Client: An arginine stands beside a greasy patch on one helix of my target, a DUF342 domain-containing protein from a Chloroflexota bacterium.

The target is: MMTATSEGASHQELTTELQALDRQLRNLSQQWEEVERAISQKIRQRRELIARQQETNQDHEAEINRLQSDVYALRDRLDQLRDSHLDFSALYRILQQAKA

My starting antibody Fv is: VH: EVKLHQSGAELVNPGASVKISCKAPGYTNTVDIYEWVKQRPGHGLEWIGEIVAVLGYANYNEKFKDKATFTADTSSNTAYMQLSSLTSDDSAVYYCAKLRFVYWGQGTTVTVSS VL: DIELTQSPSSMYASLGERVTITCKASQDINGYLNWFQQKPGKSPKTLIYHANKLADGVPSRFSGSGSGQDYSLIISSLEFEDMGIYYCLQHYRSPLTFGGGTKLELK

Consultant: Every structure and outcome here is computed, not measured. H: and L: mark the binder's heavy and light chains, each numbered sequentially; unprefixed residues, like that arginine, R93, are the target's. Each variant builds on the running best and is compared with it.

Client: H:R100 rests on A90, and L:D56 salt-bridges R82 near D79. Do R to F at position H:100 and D to K at position L:56 leave affinity intact?

Consultant: No, predicted affinity drops sharply, and no reliable pose emerges. Lysine may repel R82, but either mutation could be responsible.

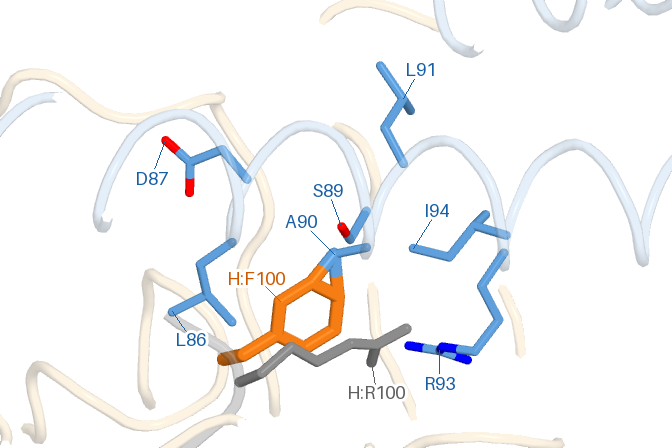
R to F at position H:100 near A90 and R93, with the old side chain gray, the new orange and target residues blue. Only one of the repeated predictions is pictured each time, with dashes for its possible hydrogen bonds; the description keeps to bonds found in a majority of the models.

Client: L:Y32 lies against R93. Tell me plainly whether Y to S at position L:32, with R to W at position H:100, helps or harms binding.

Consultant: Harms, in the prediction. Tryptophan meets S89 and A90, while serine loses touch. New salt bridges from H:E35 and H:E50 to R93 apparently cannot compensate.

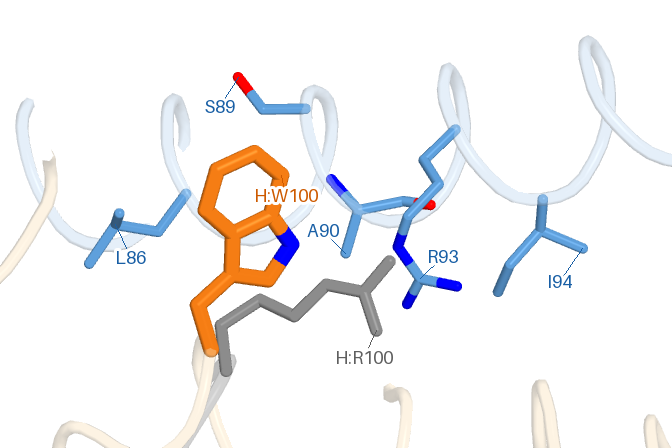
R to W at position H:100 near S89 and A90.

Client: Does R to W at position H:100 alone, over A90, reduce affinity?

Consultant: Yes, predicted affinity falls steeply, with no dependable pose. The ring may be too bulky, and the earlier serine perhaps made room.

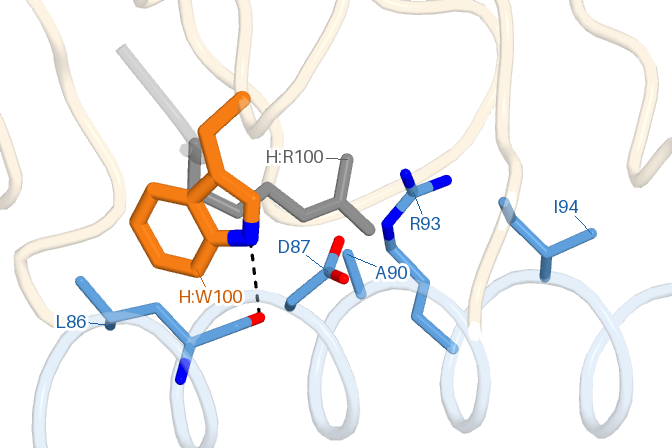
R to W at position H:100 near L86, A90 and R93.

Client: H:V52 contacts L91, and H:V102 grazes L86. Does affinity survive V to T at position H:52 with V to G at position H:102?

Consultant: No, modelled affinity drops heavily and placement becomes uncertain. Threonine brings a hydroxyl to a greasy surface, and glycine may loosen its loop; either could matter.

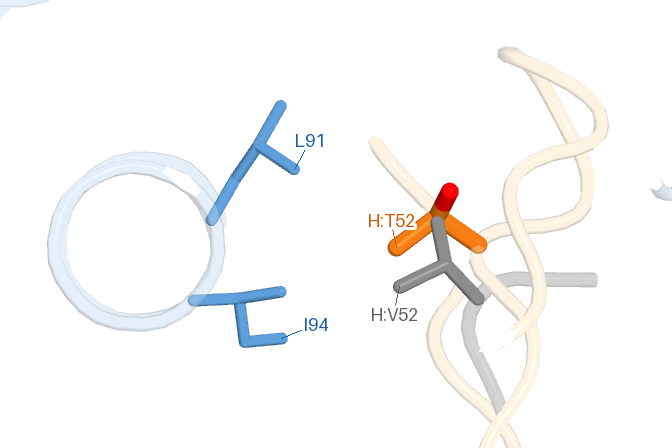
V to T at position H:52 near L91 and I94.

Client: H:T30 brushes D87. Does T to Y at position H:30, with R to W at position H:100 over A90, help or harm?

Consultant: Harms badly, by prediction, leaving no trustworthy pose. Tryptophan does that alone, so tyrosine's effect is unclear.

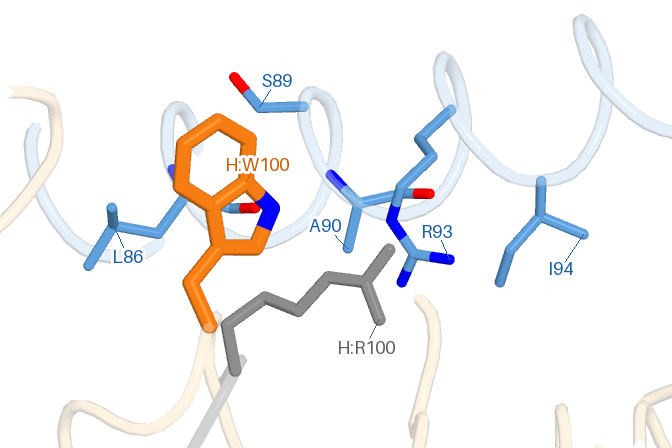
R to W at position H:100 near A90 and R93.

Client: L:Y92 leans on R93. Does Y to E at position L:92 reduce affinity?

Consultant: No, predicted affinity seems steady. The glutamate makes a salt bridge and a backbone hydrogen bond with R93, probably an even trade for the ring's contact.

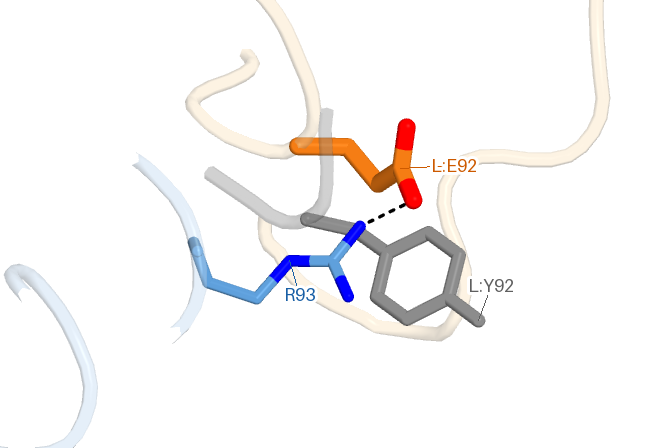
Y to E at position L:92 beside R93.

Client: H:N29 has no lasting target contact. Does N to Y at position H:29 leave affinity intact?

Consultant: Yes, computed affinity is about the same. Tyrosine touches and hydrogen-bonds D83, but at the rim, water probably serves that acid equally well.

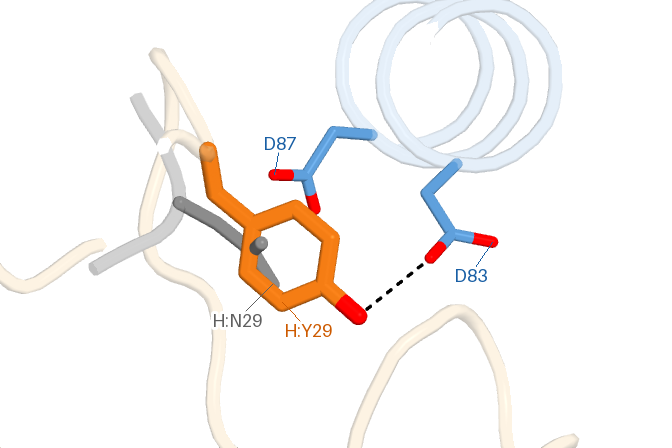
N to Y at position H:29 near D83 and D87.

Client: H:L55 skims L91, and L:H91 skims R93. Tell me plainly whether L to I at position H:55 with H to K at position L:91 helps or harms.

Consultant: Harms greatly, in the model, which finds no convincing pose. Lysine may repel R93, though isoleucine's role isn't isolated.

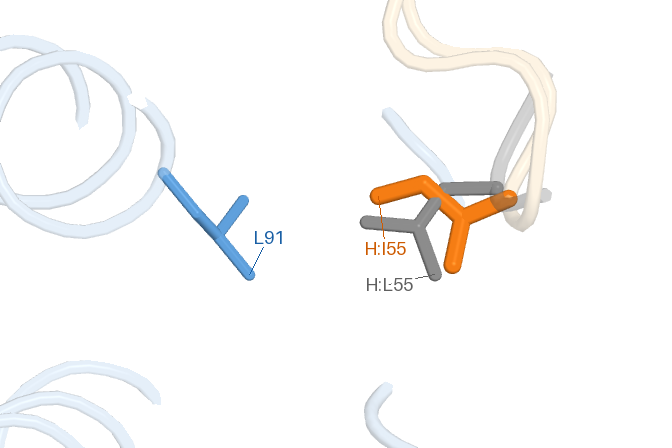
L to I at position H:55 near L91, with the variant laid onto the earlier pose.

Client: H:Y57 touches S6 and I94. Does Y to L at position H:57 reduce affinity?

Consultant: No, predicted affinity increases, making this the running best. Leucine only grazes I94, and L:Y32 and L:Y92 leave R93. However, H:E35 and H:E50 now salt-bridge R93, and H:D32 gains a backbone hydrogen bond with D87. Removing the ring may let the binder settle better.

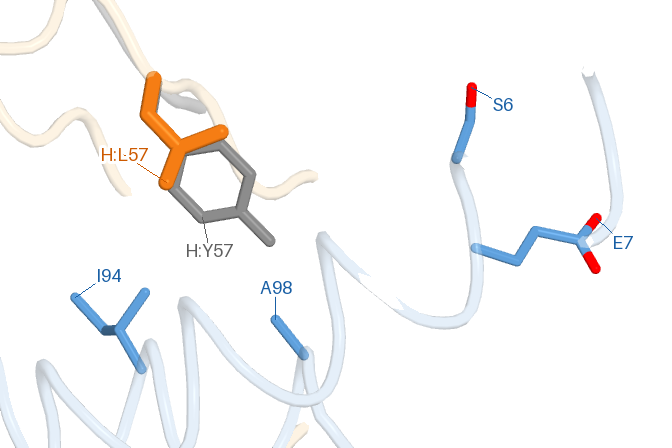
Y to L at position H:57 near S6 and I94.

Client: H:L99 sits against D83, L86 and D87. Does L to Q at position H:99 preserve affinity?

Consultant: No, expected affinity drops steeply, without a credible pose. The longer, more flexible glutamine may fit poorly against the helix.

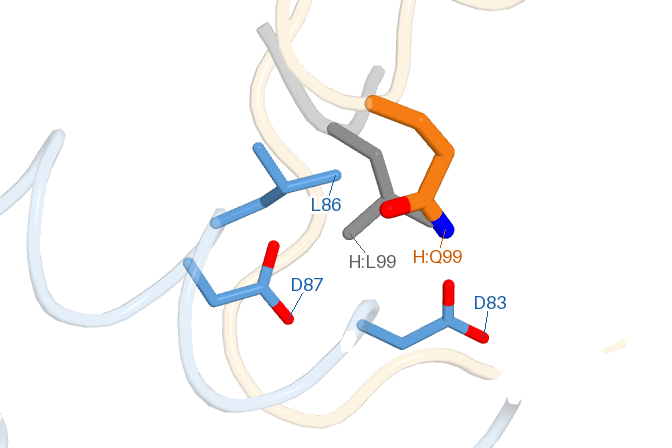
L to Q at position H:99 near D83, L86 and D87.

Client: H:I33 nestles among A90, L91 and I94. Does I to M at position H:33 help or harm?

Consultant: Harms severely, by prediction, and no firm pose remains. Both residues are hydrophobic, so isoleucine's compact, branched shape probably matters.

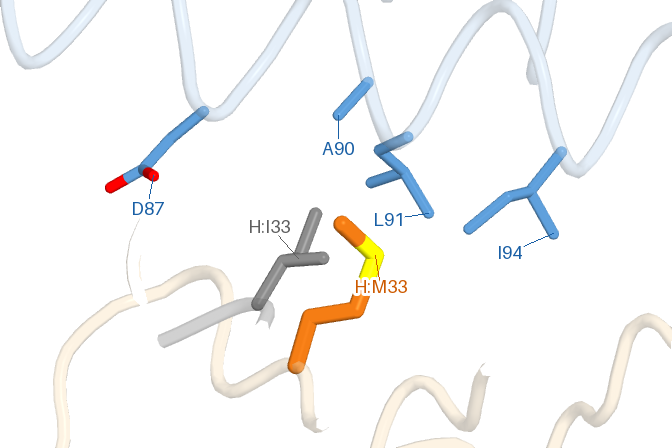
I to M at position H:33 near A90, L91 and I94.

Client: L:R93 lightly touches the target's R93 and Q97. Does R to K at position L:93 reduce affinity?

Consultant: No, modelled affinity holds steady. Lysine rests against Q97 and keeps the charge, so probably little changes.

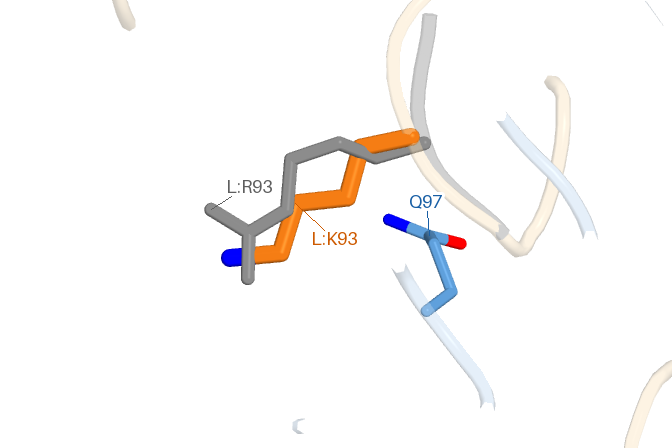
R to K at position L:93 beside Q97.

Client: L:H91 just reaches R93. Does H to V at position L:91 leave affinity intact?

Consultant: No, predicted affinity drops greatly. Valine still grazes R93 and L:K53 gains W32, but H:V52 leaves L91, and hydrogen bonds from H:D32 to D87 and H:R100 to S89 vanish. Histidine may support the neighbouring loops.

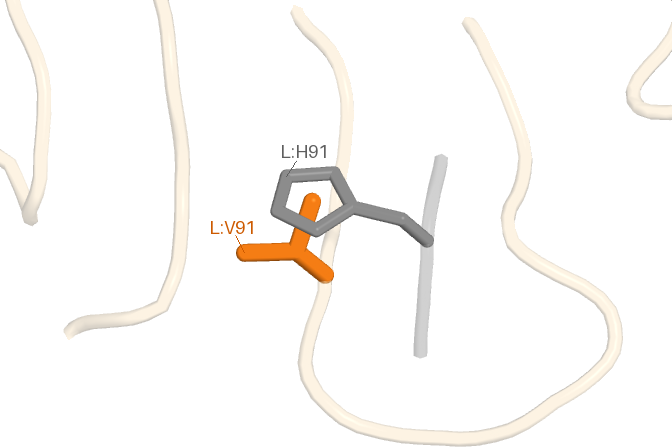
H to V at position L:91, with no target residue close enough to draw.

Client: H:V31 contacts D87, F88 and L91. H:R100 currently touches L86 and A90 and hydrogen-bonds S89, close to R93's like charge. Tell me plainly whether V to Y at position H:31 with R to Y at position H:100 helps or harms.

Consultant: Harms considerably, in the prediction. H:Y31 keeps valine's partners and H:Y100 hydrogen-bonds S89, A90 and R93, yet H:I33 loses L91 and I94. Either ring may prise it off that patch.

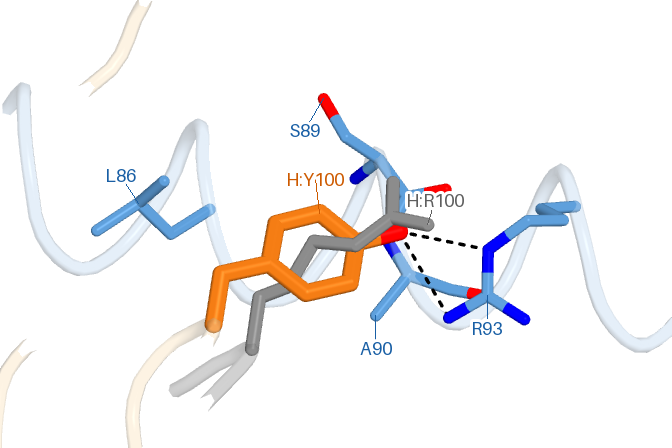
R to Y at position H:100 near L86, S89, A90 and R93.

Client: H:L99 touches D83, L86 and D87, while L:S94 hydrogen-bonds Q97 through backbone and side chain. Do L to T at position H:99 and S to G at position L:94 reduce affinity?

Consultant: No, predicted affinity rises, so this becomes the running best. Threonine keeps leucine's partners and hydrogen-bonds D87; glycine retains the backbone bond. H:Y103 gains D83 and L:Y32 regains R93, though the H:D32 bond and the salt bridges to R93 go. A short hydroxyl side chain plausibly suits this acidic spot, but neither mutation is isolated.

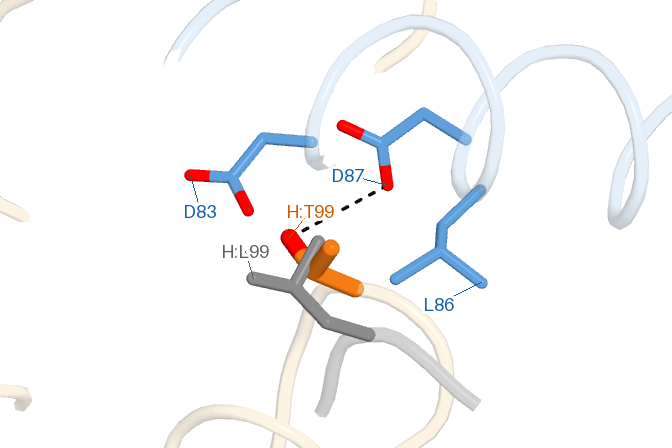
L to T at position H:99 near D83, L86 and D87.

Client: H:Y103 hydrogen-bonds R82 and D83, and L:Y49 lies against R82 and L86. Do Y to R at position H:103 and Y to E at position L:49 leave affinity intact?

Consultant: No, computed affinity drops. The pose shifts, arginine finds no stable partner, and glutamate sits near the like-charged D83. H:T99 loses D83 and L86, and H:I33 loses L91, although the salt bridges to R93 return. The tyrosines may together steady this end.

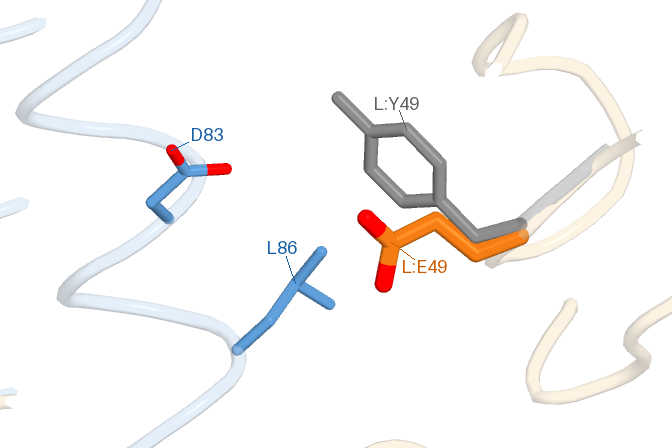
Y to E at position L:49 near D83 and L86, with the old binder laid onto the new pose.

Client: Which design is best overall?

Consultant: The one carrying Y to L at position H:57, L to T at position H:99 and S to G at position L:94. It is predicted to bind far better than the start, with a moderately confident interface.

Its sequence is: VH: EVKLHQSGAELVNPGASVKISCKAPGYTNTVDIYEWVKQRPGHGLEWIGEIVAVLGLANYNEKFKDKATFTADTSSNTAYMQLSSLTSDDSAVYYCAKTRFVYWGQGTTVTVSS VL: DIELTQSPSSMYASLGERVTITCKASQDINGYLNWFQQKPGKSPKTLIYHANKLADGVPSRFSGSGSGQDYSLIISSLEFEDMGIYYCLQHYRGPLTFGGGTKLELK

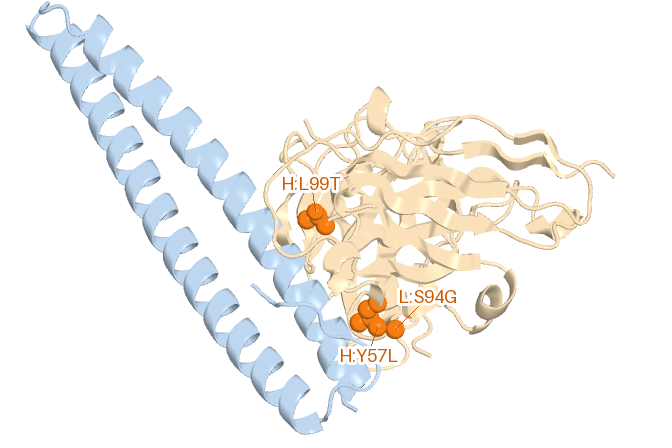
The final complex, with the target pale blue, the binder pale orange and changed side chains as orange spheres.

Client: What does this target want from a binder?

Consultant: The predictions favor compact, branched hydrophobic residues at H:31, H:33 and H:52, covering F88, A90, L91 and I94, and leucine over tyrosine at H:57. Near R82, D83, L86 and D87, they favor threonine at H:99, as paired with glycine at L:94, while keeping H:Y103, L:Y49 and L:D56. Beside R93, L:92 accepts tyrosine or glutamate, and L:91 does best as histidine. They argue against aromatics replacing H:R100, methionine at H:33, glutamine at H:99 and, tentatively, new like charges facing the helix. Extra polar contacts are not expected to repay a loosened grip on L91 and I94.